# Designing an antibody for an ankyrin repeat surface

A lysine stands out in one loop of this target, with a histidine on one side and two acidic residues on the other. The target is an ankyrin repeat protein from Ancylostoma, possibly just one domain of it, and the binder is an antibody Fv. All structures here are computer models, and every effect on binding is a prediction drawn from them rather than a measurement.

Target sequence: MVDQQDNNQETPMHLVCHNGYMEAVSLLHEFGARLDILDEEERVSLHRAASEGQTAVVRQLVKWDKRLMVHKDEHGNTPLHLAAEYGKGLCYE

Starting antibody: VH: EVQLQQSGAELVRAGSSVKMSCKASGYTSTKYFMNWVKQRPGQGLEWIGYIYVKSGKTKYNEKFKGKTTLTVDKSSSTAYMQLRSLTSEDSAVYFCAREELINLLRTMVYWGQGTTLTVSS VL: DIQMTQTTSSLSASLGDRVTISCRASQDIIYALNWYQQKPDGTVKLLIYYADYLLSGVPSRFSGSGSGTDYSLTISNLEQEDIATYFCQQYVGYPETFGGGTKLEIK

HC and LC mark the antibody's heavy and light chains, numbered sequentially along each chain rather than by an antibody scheme. Residues without a chain label belong to the target, whose lysine is Lys72. Each round is compared with the reference, the best design so far.

## The light-chain loops

What happens with LC Tyr91→Lys and LC Tyr94→Trp? Both lie in CDR-L3, where LC Tyr91 hydrogen-bonds through its backbone to Lys72 and LC Tyr94 rests against Lys72 and Gly76. Predicted affinity decreases sharply, and the model finds no convincing arrangement of the complex. A new positive charge may repel Lys72, or tryptophan may be too bulky here.

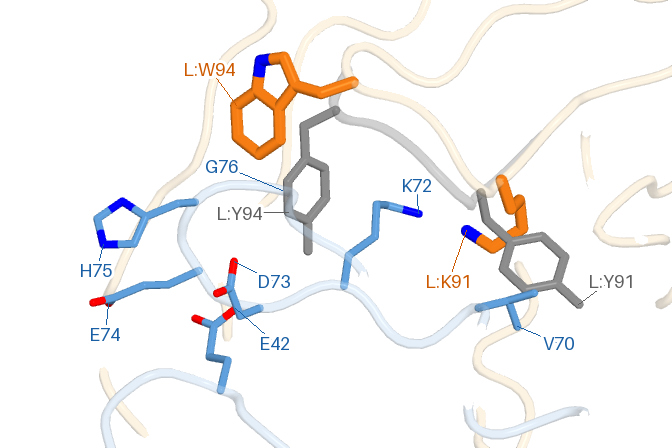
LC Tyr94→Trp and LC Tyr91→Lys near Lys72 and Gly76, with old side chains in gray, new ones in orange and target residues in blue. Here and below, any dashes link polar atoms that lie close in one sampled model; the description keeps to bonds found in a majority of the models.

How does the design respond to HC Val53→Pro, LC Tyr31→Glu and LC Tyr53→Arg? The first two positions have no lasting target contact, while LC Tyr53, in CDR-L2, lies against Arg67. The variant ranks better and becomes the reference, with all three changes carried forward. LC Glu31 forms a salt bridge with Lys66, which may outweigh the like charge that LC Arg53 brings near Arg67. HC Pro53 stays off the target. The antibody also shifts: HC Phe33 leaves Leu38 and Glu42 for Glu74 and Gly76, HC Tyr52 meets Glu74, and HC Tyr50 loses its hydrogen bond to Glu42.

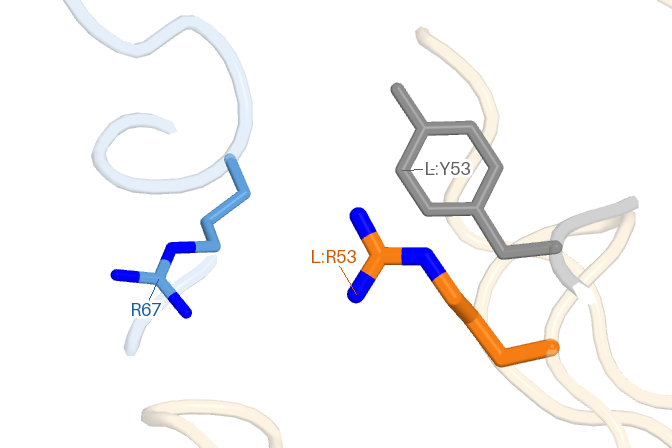
LC Tyr53→Arg beside the target's Arg67.

## Around the Lys72 loop

What follows from HC Lys31→His, HC Phe33→Ser and HC Arg106→His? In CDR-H1, HC Lys31 grazes Glu42 and HC Phe33 covers Glu74 and Gly76. HC Arg106, in CDR-H3, pairs with Glu42, lies along Lys72 and hydrogen-bonds to its backbone. By the model, this variant is far less likely to bind, and it has no dependable placement. Losing an aromatic face together with arginine's long reach may leave the loop poorly supported.

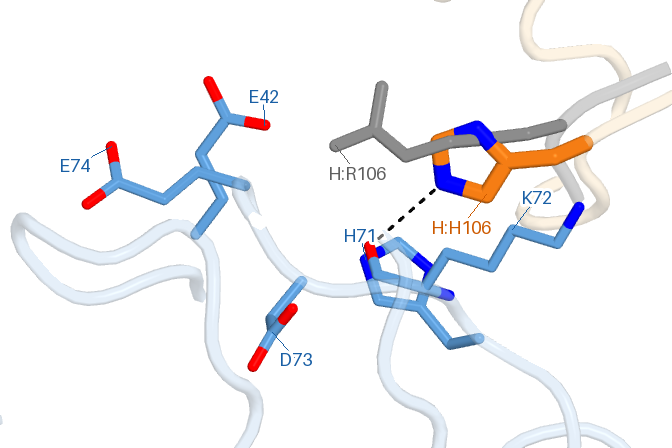
HC Arg106→His with Glu42, His71 and Lys72.

And what of HC Phe33→Arg, HC Leu104→Tyr and LC Glu96→Tyr? HC Phe33 covers Glu74 and Gly76, and LC Glu96 forms a salt bridge with Lys72. HC Leu104 nestles among Asp36, Val44 and His71, with a backbone hydrogen bond to His71. The combination is predicted to be strongly deleterious, and the model cannot settle on a complex. Tyrosine might overfill the leucine's space, or arginine might sit badly near Lys72, but the round cannot separate the changes.

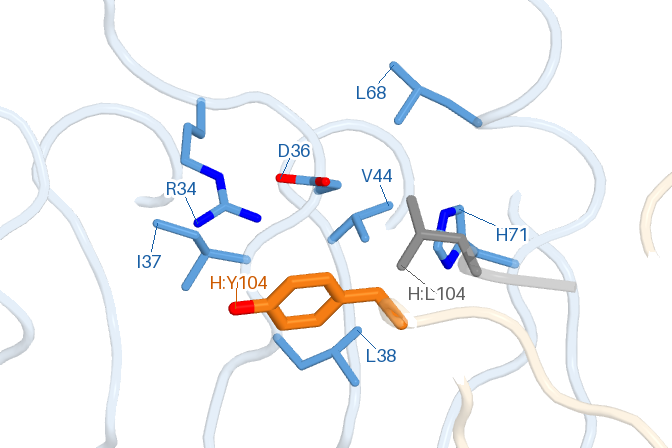
HC Leu104→Tyr among Asp36, Val44, Leu68 and His71.

## The helix and the neighboring loop

Where do HC Tyr50→Glu, LC Ile30→Thr and LC Tyr50→Ser lead? HC Tyr50 brushes His75 and Gly76. On the helical side of the site, LC Ile30 contacts Lys66 and Val70, and LC Tyr50 lies against Arg67. The design ranks far worse, with no reliable binding geometry. All three replacements are smaller and more polar, so lost packing is a plausible cause.

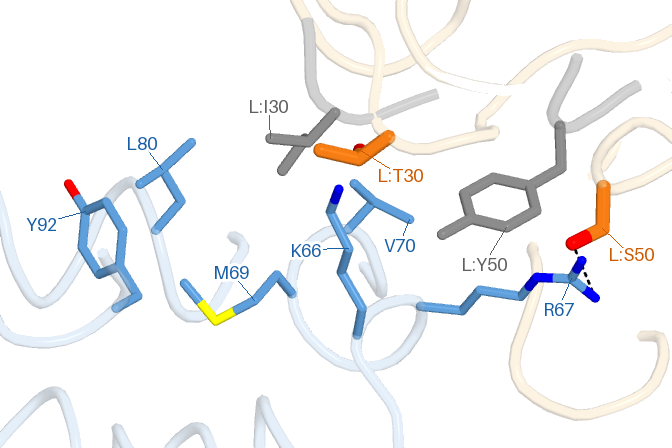
LC Ile30→Thr and LC Tyr50→Ser near Lys66, Arg67 and Val70.

What is the effect of HC Lys57→Asn, LC Tyr91→Phe and LC Gly93→Ser? HC Lys57, in CDR-H2, hydrogen-bonds to His75, LC Tyr91 now rests on Val70, and LC Gly93 just reaches His81. Predicted affinity increases, and all three changes enter the reference. LC Phe91 keeps the Val70 contact, HC Asn57 and LC Ser93 only skim their histidines, and LC Ala32 eases away from Val70. Phenylalanine suits a nonpolar neighbor, but these contacts do not explain the gain.

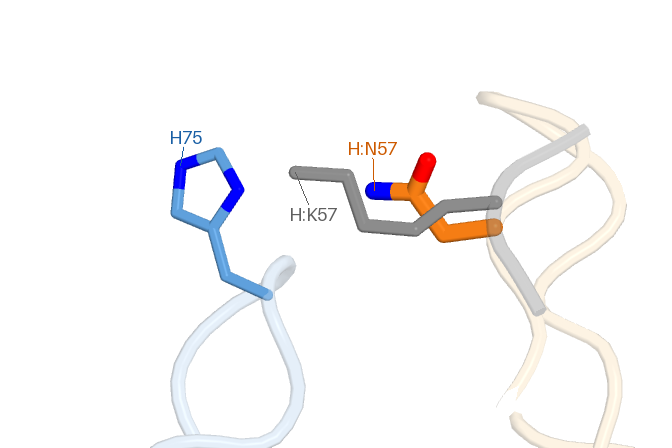
HC Lys57→Asn next to His75.

## CDR-H3 and its neighbors

How do HC Glu99→Gln, LC Arg53→Tyr and LC Tyr94→Met fare? HC Glu99 makes a salt bridge with Lys72, and LC Arg53 has no regular partner. LC Tyr94 hydrogen-bonds to the Gly76 backbone and leans on His81. Together the changes are predicted to destabilize the complex greatly. HC Gln99 hardly reaches Lys72, LC Met94 moves onto that lysine, and LC Tyr53 grazes Arg67. HC Tyr50 picks up the Gly76 bond, but links from HC Lys54 to Glu74 and HC Asn103 to Arg67 disappear. Removing both the charge and the tyrosine's hydroxyl probably weakens the hold on the loop.

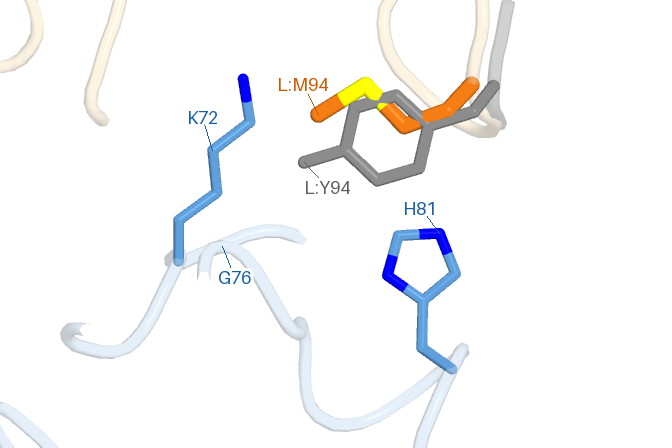
LC Tyr94→Met with Lys72, Gly76 and His81.

What about HC Tyr52→Leu with HC Arg106→Ile? The tyrosine lies on Glu74, and the arginine links Glu42 with Lys72. Here the model predicts a large drop in affinity. HC Leu52 and HC Ile106 still contact Glu74 and Lys72 respectively, and LC Tyr94 gains a hydrogen bond to Lys72, but the arginine's salt bridge and backbone bond are gone. Short aliphatic side chains may be poor partners for this charged surface.

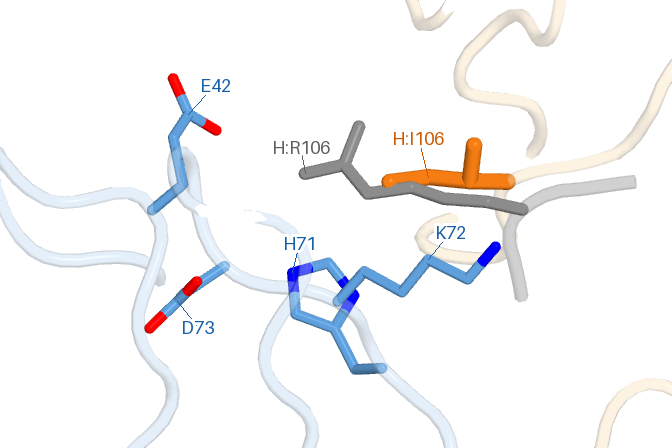
HC Arg106→Ile between Glu42 and Lys72.

What comes of HC Leu105→Phe, LC Ala32→Val and LC Tyr94→Leu? HC Leu105 contacts Arg67, LC Ala32 sits at the edge of Val70, and LC Tyr94 holds Gly76 and His81. The result ranks far below the reference. HC Phe105 and LC Val32 both reach Val70, while LC Ile30 and LC Phe91 lose it and LC Leu94 has no stable contact. The added bulk seems to displace existing packing, and new contacts from HC Tyr50 to Lys72 and HC Lys59 to Asn77 apparently cannot compensate.

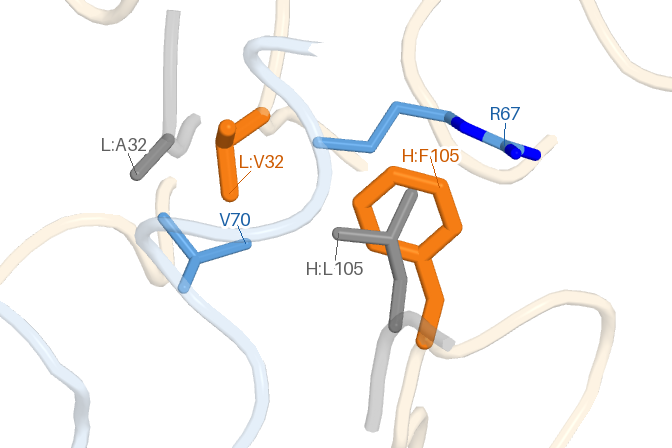
HC Leu105→Phe and LC Ala32→Val beside Arg67 and Val70.

How does the complex take HC Asn57→Lys, HC Arg106→Tyr and LC Arg53→Tyr? HC Asn57 skims His75, HC Arg106 links Glu42 with Lys72, and LC Arg53 is unpartnered. The set is predicted to be about neutral, so the reference stays. HC Tyr106 lies along Lys72, HC Lys57 rests on His75 and LC Tyr53 grazes Arg67. HC Lys54 takes up a salt bridge with Glu42, and HC Leu101 replaces HC Leu104 in packing against His71. The arginine therefore appears replaceable, perhaps when a large side chain fills its place and another residue pairs with Glu42.

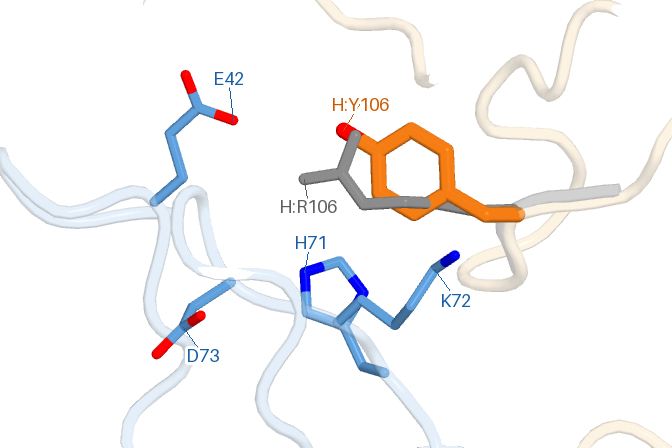
HC Arg106→Tyr with Glu42, His71 and Lys72.

## The Lys66 to Val70 face

What do HC Glu99→Arg, LC Ile30→Phe and LC Tyr50→Lys do? The original residues pair with Lys72, pack against Lys66 and Val70, and lie on Arg67, respectively. The model makes binding much less likely and yields no trustworthy complex. Two of the changes put positive charge opposite positive charge, so repulsion is a reasonable explanation.

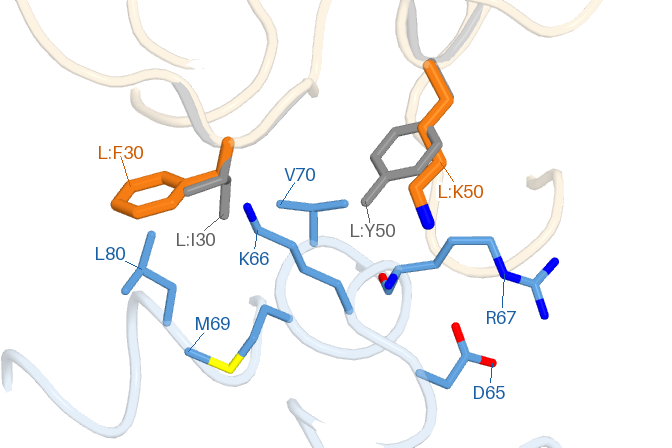
LC Ile30→Phe and LC Tyr50→Lys, laid onto the reference's pose, near Lys66, Arg67 and Val70.

What is the outcome of HC Lys31→Met, HC Asn103→Ser and LC Phe91→Trp? HC Lys31 grazes Glu42, HC Asn103 makes a backbone hydrogen bond to Arg67, and LC Phe91 rests on Val70. Predicted affinity falls steeply. HC Ser103 and LC Trp91 preserve their contacts, while HC Met31 has no regular partner and HC Leu105 loses Arg67. Such modest differences leave the size of the loss unexplained.

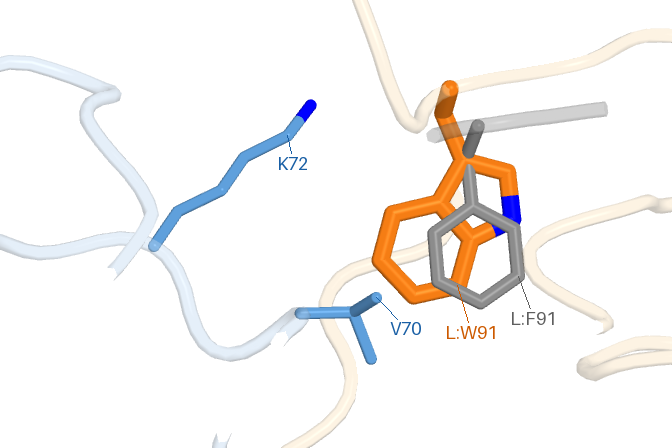
LC Phe91→Trp near Val70 and Lys72.

How do LC Glu31→Leu and LC Val92→Phe compare? The glutamate pairs with Lys66, and the valine's backbone hydrogen-bonds to His81. This pair ranks worse. LC Leu31 finds no partner, while LC Phe92 settles on Val70 and Leu80 as LC Ile30 loses Val70. The new packing probably fails to repay the lost polar contacts.

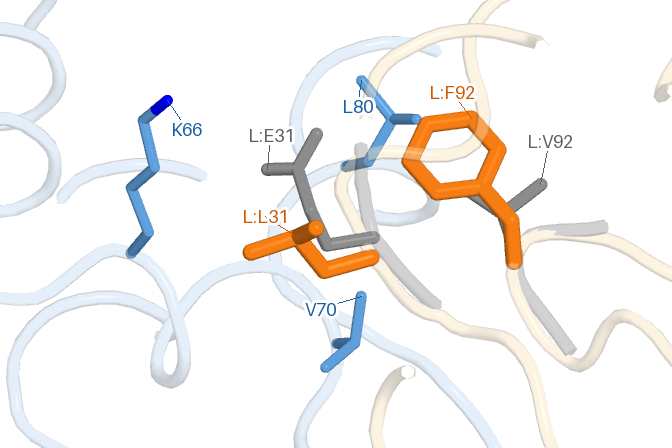
LC Val92→Phe and LC Glu31→Leu with Lys66, Val70 and Leu80.

What happens with HC Lys54→Asn and LC Ala32→Phe? The lysine forms a salt bridge with Glu74, and the alanine only just meets Val70. The changes are predicted to be deleterious. HC Asn54 merely brushes Glu42. LC Phe32 spreads over Lys66, Arg67 and Val70, LC Ile30 moves from Val70 toward Met69, and HC Leu104 stops packing on His71. The broader contact with the helix may not offset this rearrangement and the missing salt bridge.

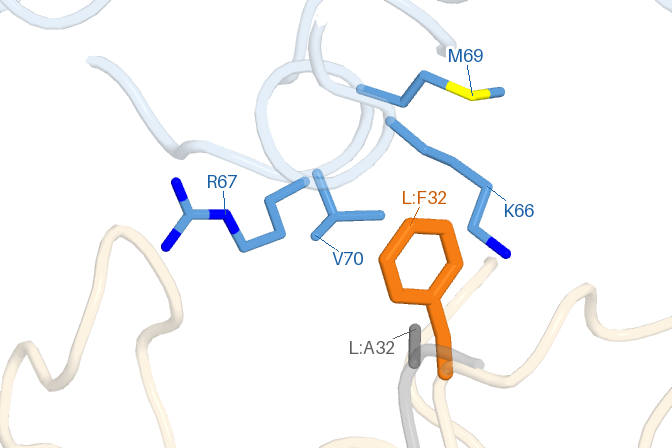
LC Ala32→Phe against Lys66, Arg67 and Val70.

## CDR-L3 and the target's loop

What results from HC Tyr52→Asp and LC Tyr94→Phe? HC Tyr52 lies on Glu74, while LC Tyr94 bonds to the Gly76 backbone and leans on His81. Modelled affinity decreases greatly, and no well-defined complex emerges. Aspartate could repel Glu74, and phenylalanine lacks the hydroxyl for the Gly76 bond. Either or both may be responsible.

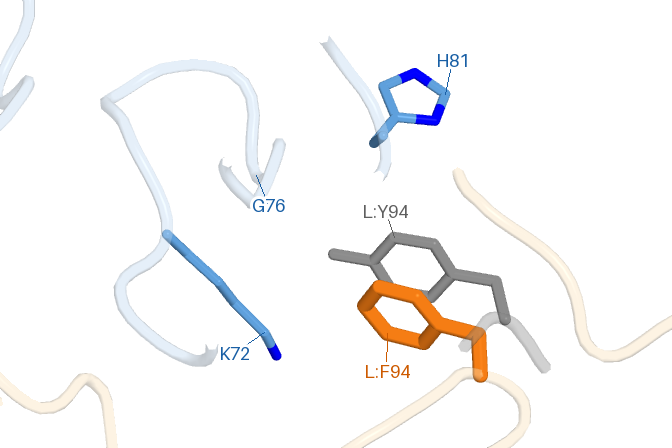
LC Tyr94→Phe near Lys72, Gly76 and His81.

And how do LC Arg53→Tyr and LC Glu96→Tyr fare? LC Arg53 has no regular contact, and LC Glu96 now only grazes Lys72. The pair is predicted to stabilize the complex, and both changes join the reference. LC Tyr96 hydrogen-bonds to Lys72 and LC Tyr53 skims Arg67, although HC Leu104 and HC Leu105 give up packing on His71 and Arg67. Tyrosine's reach may serve better than a distant charge, with HC Glu99 still supplying the salt bridge. Both changes appeared in earlier, much poorer variants, which suggests that their companions or setting mattered.

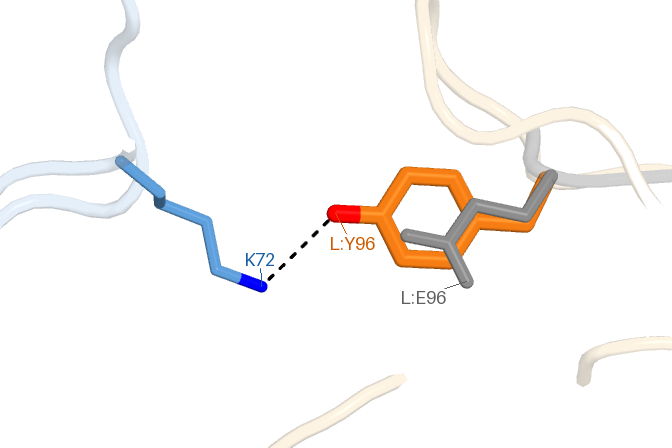
LC Glu96→Tyr beside Lys72.

## What this target wants

That design is the overall best. It ranks far better than the start, though its predicted interface is only moderately confident. It carries HC Pro53 and Asn57 and LC Glu31, Phe91, Ser93 and Tyr96, with LC Tyr53 restored.

Final antibody: VH: EVQLQQSGAELVRAGSSVKMSCKASGYTSTKYFMNWVKQRPGQGLEWIGYIYPKSGNTKYNEKFKGKTTLTVDKSSSTAYMQLRSLTSEDSAVYFCAREELINLLRTMVYWGQGTTLTVSS VL: DIQMTQTTSSLSASLGDRVTISCRASQDIIEALNWYQQKPDGTVKLLIYYADYLLSGVPSRFSGSGSGTDYSLTISNLEQEDIATYFCQQFVSYPYTFGGGTKLEIK

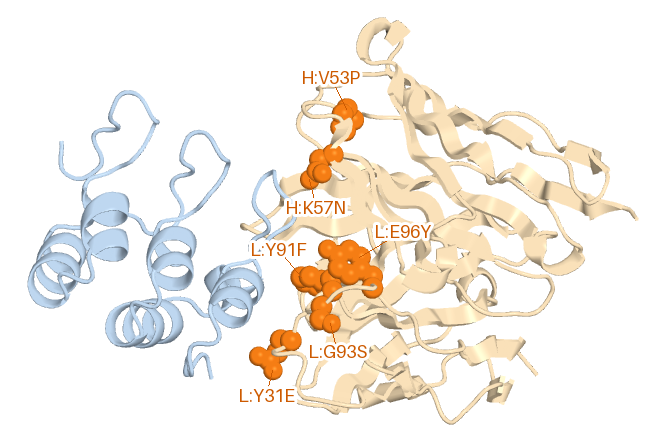
The final complex, with the target in pale blue, the antibody in pale orange and side chains that differ from the start as orange spheres.

Since every round combines changes, advice on single positions is inferred. The predictions favor surrounding Lys72 with an acid at HC 99, a tyrosine at LC 96, an aromatic ring at HC 33 and a large side chain at HC 106, where arginine also reaches Glu42. Along the same loop, they favor HC Tyr52 and HC Lys54 at Glu74, LC Tyr94 at Gly76 and His81, and HC Leu104 by Asp36 and His71.

On the helix, they favor LC Glu31 opposite Lys66, LC Tyr50 against Arg67, and nonpolar LC Ile30 and LC Phe91 on Val70, with LC 32 kept small. They disfavor added positive charge near Lys72, an acid facing Glu74, extra bulk around Val70, and replacement of LC Tyr94, for which every substitute tried belongs to a much poorer design.